Target, an ECF-subfamily RNA polymerase sigma-70 factor from Bacteroidota (possibly just one domain): MAVIPLHEERELLGKTAERDQRAFKILYDKFSPKVYAHAFHLLHTEQLAEEMVQEVFFKIWRMDSGLLEINNLDAYLKTTTRNRCLNVIRRLMLDGKADKALTENYIEAHNETEEAIILNDTRNIINQALDLLPPQQKEVYRLCHQEGLKYEEVATKLNISINTVQTHMSRALKFLRNHLKNNSDIAAVLIVMKLF

Starting design, a 79-residue minibinder: DDDDDDDEKKAILKRIGELASEMWSKTLKIIEKKEDEKIEIKEENGDSDKIDKIEKIIKKLKKLNKILFRLFMSIASSQ

In silico complex, binder last:
Amino acid sequence: MAVIPLHEERELLGKTAERDQRAFKILYDKFSPKVYAHAFHLLHTEQLAEEMVQEVFFKIWRMDSGLLEINNLDAYLKTTTRNRCLNVIRRLMLDGKADKALTENYIEAHNETEEAIILNDTRNIINQALDLLPPQQKEVYRLCHQEGLKYEEVATKLNISINTVQTHMSRALKFLRNHLKNNSDIAAVLIVMKLF
Amino acid sequence: DDDDDDDEKKAILKRIGELASEMWSKTLKIIEKKEDEKIEIKEENGDSDKIDKIEKIIKKLKKLNKILFRLFMSIASSQ
Repeated sequence: MAVIPLHEERELLGKTAERDQRAFKILYDKFSPKVYAHAFHLLHTEQLAEEMVQEVFFKIWRMDSGLLEINNLDAYLKTTTRNRCLNVIRRLMLDGKADKALTENYIEAHNETEEAIILNDTRNIINQALDLLPPQQKEVYRLCHQEGLKYEEVATKLNISINTVQTHMSRALKFLRNHLKNNSDIAAVLIVMKLF
Repeated sequence: DDDDDDDEKKAILKRIGELASEMWSKTLKIIEKKEDEKIEIKEENGDSDKIDKIEKIIKKLKKLNKILFRLFMSIASSQ
């Protein structure tokens, strides 16, 4: 993978901020294969990965003077691509369009990337926190978040009111968030917030 | 003679590239508005026919943006 010297990268960002199309093309050619690979690794769909490349690079093109605030373009693109891809997966899951395989590929992809250590640490910290929950709060969390049951279904299964399910879930989520704040770095907290 | 024609062609292509990026930006805003409209319909009554129609429009607009991106990149390569 080609590395643009920092001074040359700075110059290209400056020219791109001034709407130099050739400078933008040079940045695109150097970095778009990596952006595509990251997006495809997470989304496992050529169409979605291609759309992600377009969105990331047109964001670059239209940032104007904001480009001058980028200290390391490679790091900026890696973070931006990852965050946008995770948002796409989250929206597909909320819309009922993400199948189980895409969700599993997302988890496996994190285990295979440089973020895998953070995700594993976050998962371990969540499991530790779950073991600290009162038994019924733990079971409500498991049924709602891990098995996907609706609050009404959990209430029926556990023979408790829907209000009690809501209270248990609220307390469990509050405890988990506080536990993560006390035991995790900021990146791990952001990953967990997407789970909730 | 030939140099003047090449400079004029590059200037025209540069203007077309700028227009493509402007159209892409405007089209993206329309896509976002349609995504918001879809959410409102789902919350109101979930009319599946209206949702399907909006999703078809979004798909066409995304196809247009793919074409605009390819056009821009082709022009940028020529500069």

The site is mostly helical. It includes the target's aromatic F24, Y28, F58 and W61, acidic E50, E51, E55 and D95, and basic K25, R62 and R91. Two binder helices lie against it, and all mutations below are in the binder. Every structure and binding change here is computed, not measured.

Problem: K62, on the second helix, lies against target E51 and forms a salt bridge with it. What is K62→R predicted to do to affinity?

Solution: Leave it about the same. Arginine only grazes target E51 and E55, but keeping the positive charge may be enough. The starting design remains the running best.

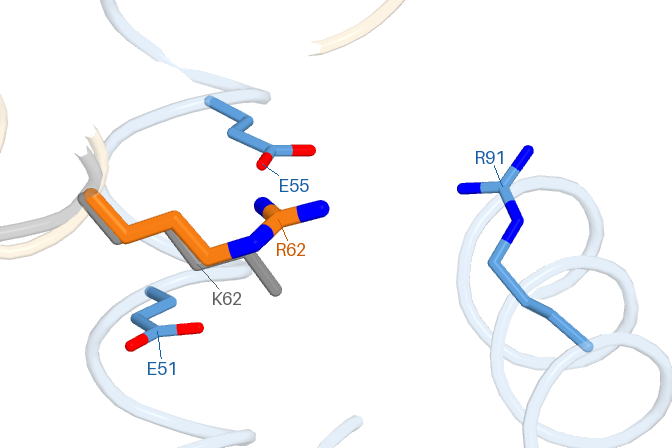
K62→R near target E51, E55 and R91, with the old binder overlaid on the new pose, the old side chain gray, the new orange and target residues blue. These views use one predicted model apiece and draw its polar contacts as dashes; the text counts only contacts that most of the models share.

Problem: A76, on the second helix, rests against target Q21. Does A76→E compromise predicted binding?

Solution: Yes, severely, and it is dropped. The variant has no reliable pose, so its contacts are unknown. A larger, charged side chain plausibly cannot fit here.

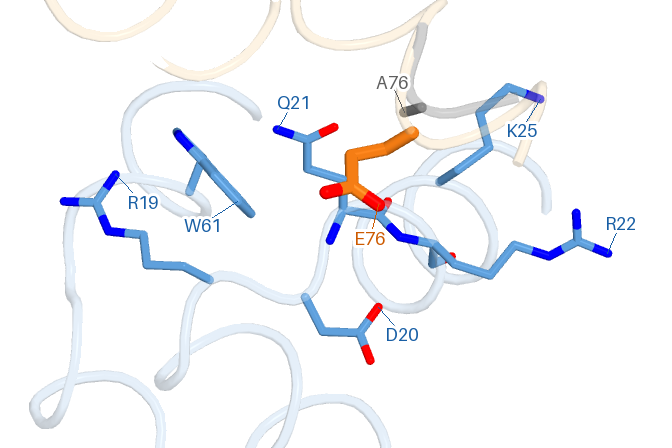
A76→E overlaid on the earlier pose, near target Q21, R22, K25 and W61.

Problem: K62 and K66 form salt bridges with target E51 and E50, respectively. Does K62→R + K66→E cost any predicted binding?

Solution: Yes, binding weakens, and the pair is dropped. R62 merely brushes target E51, and E66 brushes Q54, with the E50 bridge gone. Since K62→R alone is neutral, reversing the charge at 66 beside an acidic patch is the likely cause.

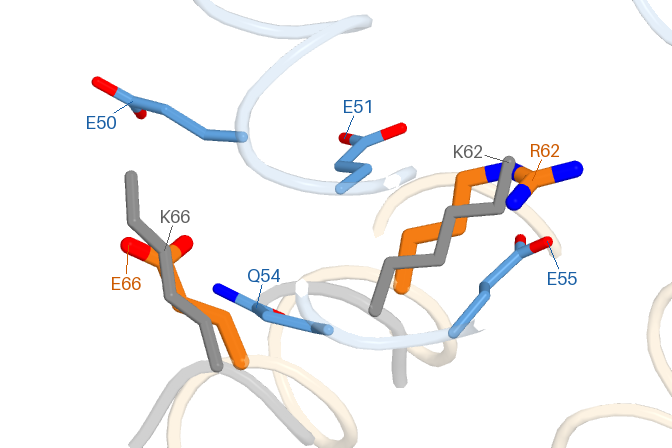
K62→R + K66→E with target E50, E51, Q54 and E55.

Problem: L28, on the first helix, makes no consistent contact with the target. Is the L28→R variant predicted to bind more strongly?

Solution: Yes, and it becomes the running best. R28 lies against target E55 and forms a salt bridge with it, while binder S25 gains a hydrogen bond to target R62. The new charge pair probably outweighs having the target's positive R91 nearby.

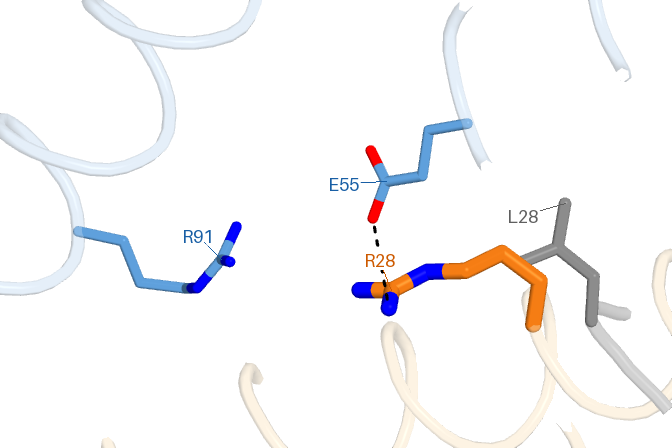
L28→R with target E55 and R91.

Problem: E35, on the first helix, leans on target R91 and sits near the similarly charged target D95. How does E35→K affect predicted affinity?

Solution: Hardly at all, so it is not kept. K35 still leans on R91, and the repulsion from D95 disappears. Binder E32 gains a bridge to R91 but also approaches the target's acidic E55, so gains and losses may cancel.

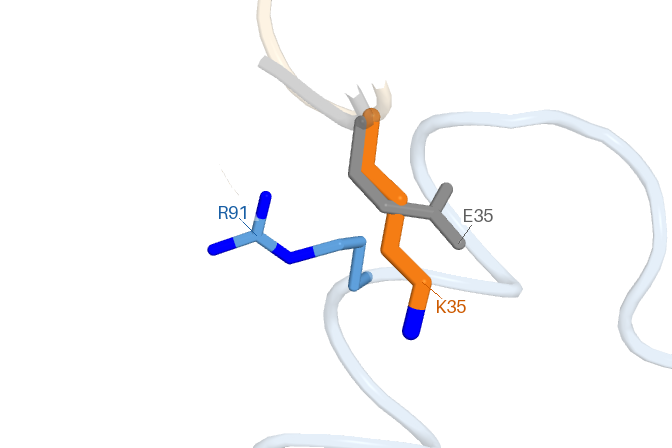
E35→K with target R91.

Problem: K62 pairs with target E51, and F69, on the second helix, nestles against target Y28, Q54 and F58. Tell me if K62→H + F69→W compromises modelled binding.

Solution: It does, and both are discarded. H62 loses the bridge, while W69 keeps the same neighbours. Salt bridges from binder E18 to target R19 and binder K66 to target E50 also vanish. Lost charge, added bulk or both could be responsible.

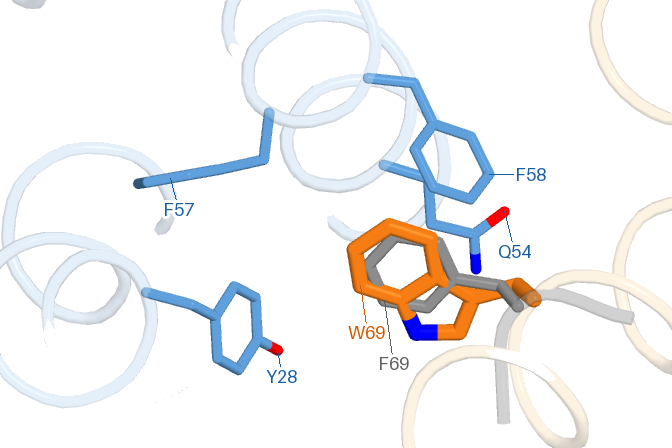
F69→W with target Y28, Q54, F57 and F58.

Problem: K62 pairs with target E51, while S77 hydrogen-bonds to target K25 and makes a backbone hydrogen bond with R22. Is K62→R + S77→Y expected to cost binding?

Solution: Yes, binding falls, and the running best stands. R62 keeps the bridge. Y77 lies against target K25 and hydrogen-bonds to D29, but serine's bonds are gone. With K62→R neutral earlier, tyrosine is the likelier culprit.

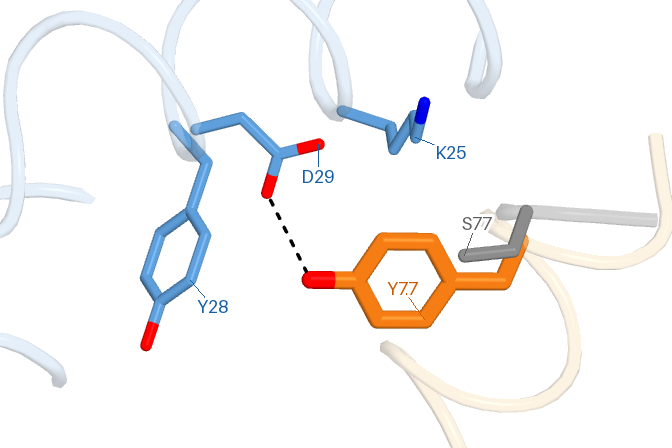
S77→Y with target K25, Y28 and D29.

Problem: R28 bridges to target E55, and F69 contacts target Y28, Q54 and F58. Is the R28→W + F69→Y variant predicted to bind more strongly?

Solution: No, far more weakly, and it is set aside. W28 touches E55 but cannot form a salt bridge, and Y69 adds a hydrogen bond to target Y28. The binder shifts, losing hydrogen bonds from its W24 and S25 to target Q54 and R62. This variant alone cannot apportion the blame.

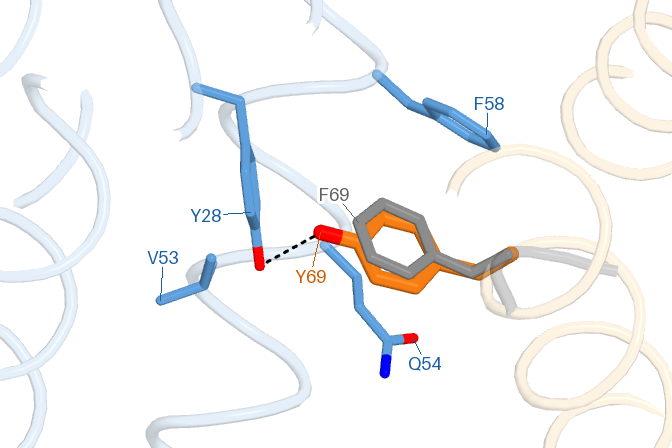
F69→Y near target Y28, V53, Q54 and F58, with the old binder overlaid on the new pose.

Problem: F69 sits against target Y28, Q54 and F58. What does F69→Y alone do to predicted affinity?

Solution: It reduces it sharply, so phenylalanine stays. Tyrosine keeps those neighbours and hydrogen-bonds to Y28, yet binder E18 and K66 lose their salt bridges. The ring probably fits so closely that even a hydroxyl disturbs the wider interface. An extra hydrogen bond need not be a gain.

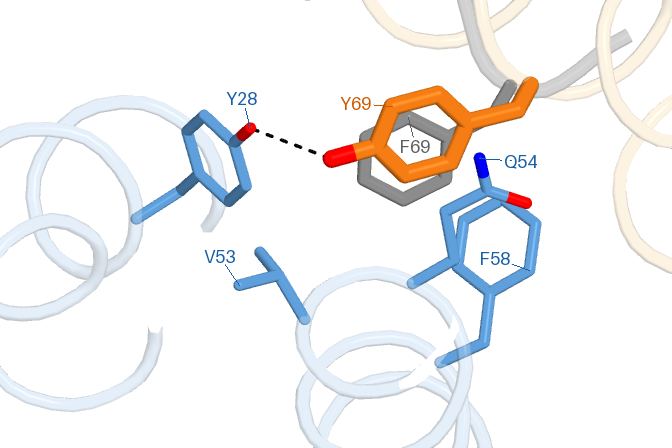
F69→Y with target Y28, V53, Q54 and F58.

Problem: A76 touches target Q21, and S77 hydrogen-bonds with target R22 and K25. Does A76→V + S77→L compromise computed binding?

Solution: Yes, badly, and neither is kept. V76 contacts target Q21, F24 and K25, while L77 touches K25 without serine's bonds. Binder K14 and W24 lose hydrogen bonds to target Q21 and Q54. Added bulk at either position may prevent the helix from seating closely.

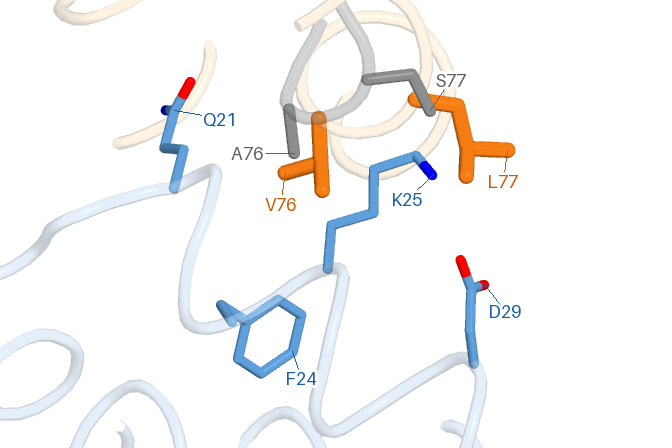
A76→V + S77→L with target Q21, F24, K25 and D29.

Problem: K14 makes a backbone hydrogen bond with target Q21, and the terminal Q79 skims target Q21 and R22. Does K14→R + Q79→L cost anything in predicted binding?

Solution: No, binding holds, but the running best is unchanged. R14 preserves the bond, L79 settles against Q21, and binder S25 loses its bond to target R62. These positions seem tolerant, perhaps because they lie at the edge.

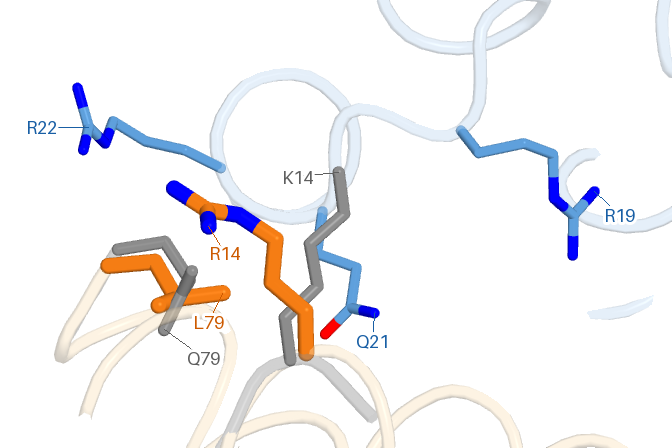
K14→R + Q79→L with target R19, Q21 and R22.

Problem: A76 rests on target Q21. Is the A76→Y variant predicted to bind more strongly?

Solution: No, much more weakly, so alanine stays. The ring lies against target R22 and K25 instead of Q21. That an uncharged replacement also fares poorly suggests that space is the constraint.

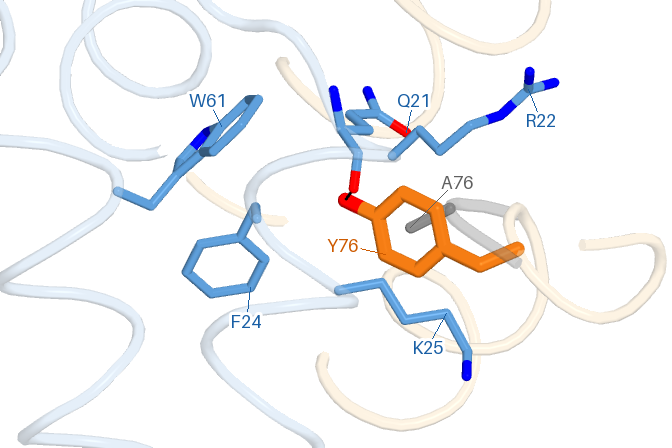
A76→Y with target Q21, R22, F24, K25 and W61.

Problem: W24, on the first helix, covers target Q54, E55 and F58 and hydrogen-bonds to Q54. F69 meets target Y28, Q54 and F58. What does W24→T + F69→Q do to predicted affinity?

Solution: It lowers it greatly, and the pair is rejected. No trustworthy pose emerges. Swapping both rings for smaller polar groups probably strips away the hydrophobic packing around F58, though their separate contributions are unknown.

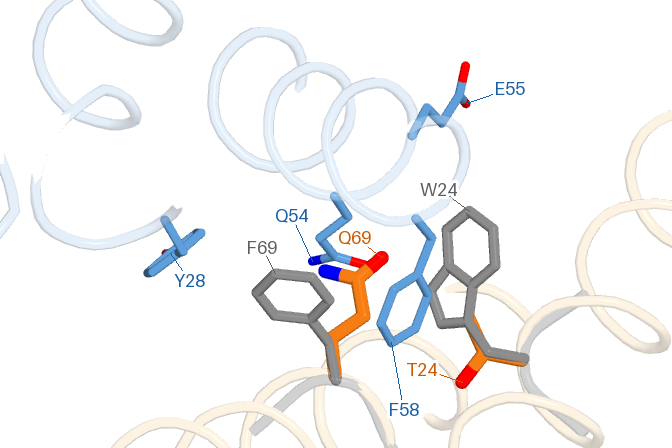
W24→T + F69→Q overlaid on the earlier pose, near target Y28, Q54, E55 and F58.

Problem: M73, on the second helix, lies across target F24, K25 and Y28, and A76 touches target Q21. Tell me if M73→I + A76→M compromises predicted binding.

Solution: It does, and the variant is dropped. I73 touches only Y28, while M76 reaches target Q21, F24, K25 and W61. The binder shifts, losing hydrogen bonds from its K14 and S25, while its S21 switches from target W61 to R62. Crowding at 76 would fit the earlier results, although this variant does not isolate it.

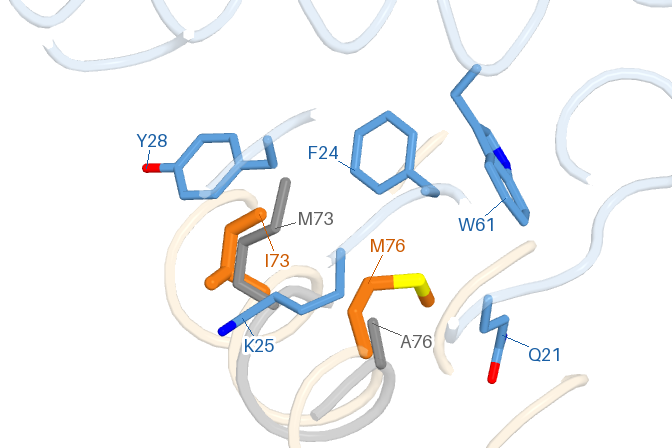
M73→I + A76→M with target Q21, F24, K25, Y28 and W61.

Problem: E35 contacts target R91 near the acidic D95, and M73 contacts target F24, K25 and Y28. Does E35→L + M73→I cost us any predicted binding?

Solution: No, it gains binding and becomes the running best. L35 lies against R91 without repelling D95, I73 contacts K25 and Y28, and binder E32 bridges to R91. E35→K brings similar charge changes without a gain, so nonpolar packing may be what helps, but neither mutation can be credited alone.

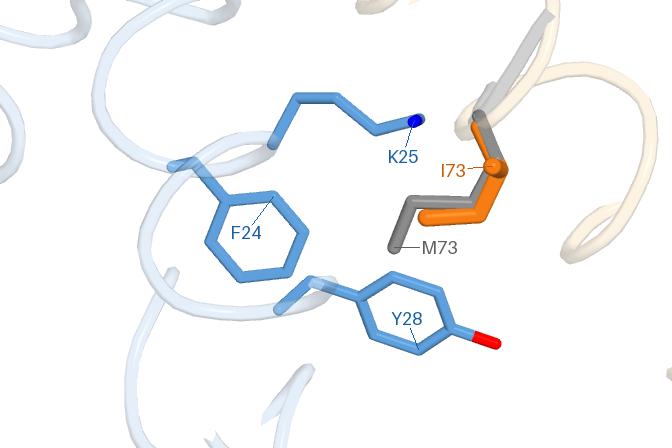
M73→I with target F24, K25 and Y28.

The best design overall carries L28→R + E35→L + M73→I. It has a confidently modelled interface and is predicted to bind far better than the start.

Final design: DDDDDDDEKKAILKRIGELASEMWSKTRKIIEKKLDEKIEIKEENGDSDKIDKIEKIIKKLKKLNKILFRLFISIASSQ

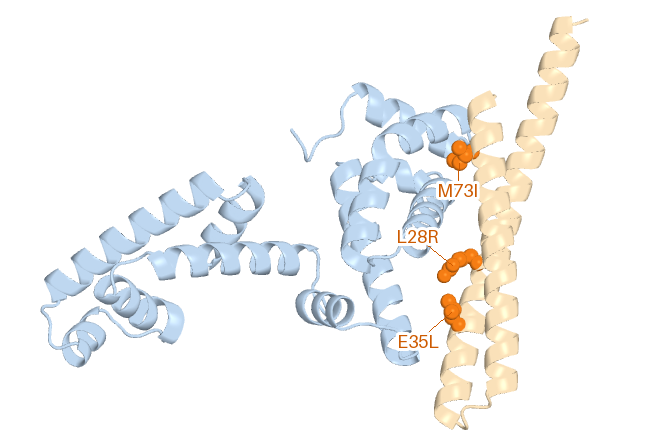
The final complex, with the target pale blue, the binder pale orange and side chains that differ from the start as orange spheres.

For this target, the predictions favor an aromatic core of binder W24, F69 and F72 around target F58. Position 69 suits phenylalanine, with even tyrosine strongly disfavored, while the roles of W24 and F72 are inferred mainly from their contacts. Nearby, they favor small residues: alanine at 76 against target Q21, and serine at 77 bonding to target K25.

Around that core, they favor positive side chains at binder 28, 62 and 66, facing target E55, E51 and E50. Leucine at 35 and isoleucine at 73 are favored as a pair, against target R91 and Y28 respectively. They argue against an acid at 66, bulk at 76 or 77, and added contacts that come at the expense of the existing fit.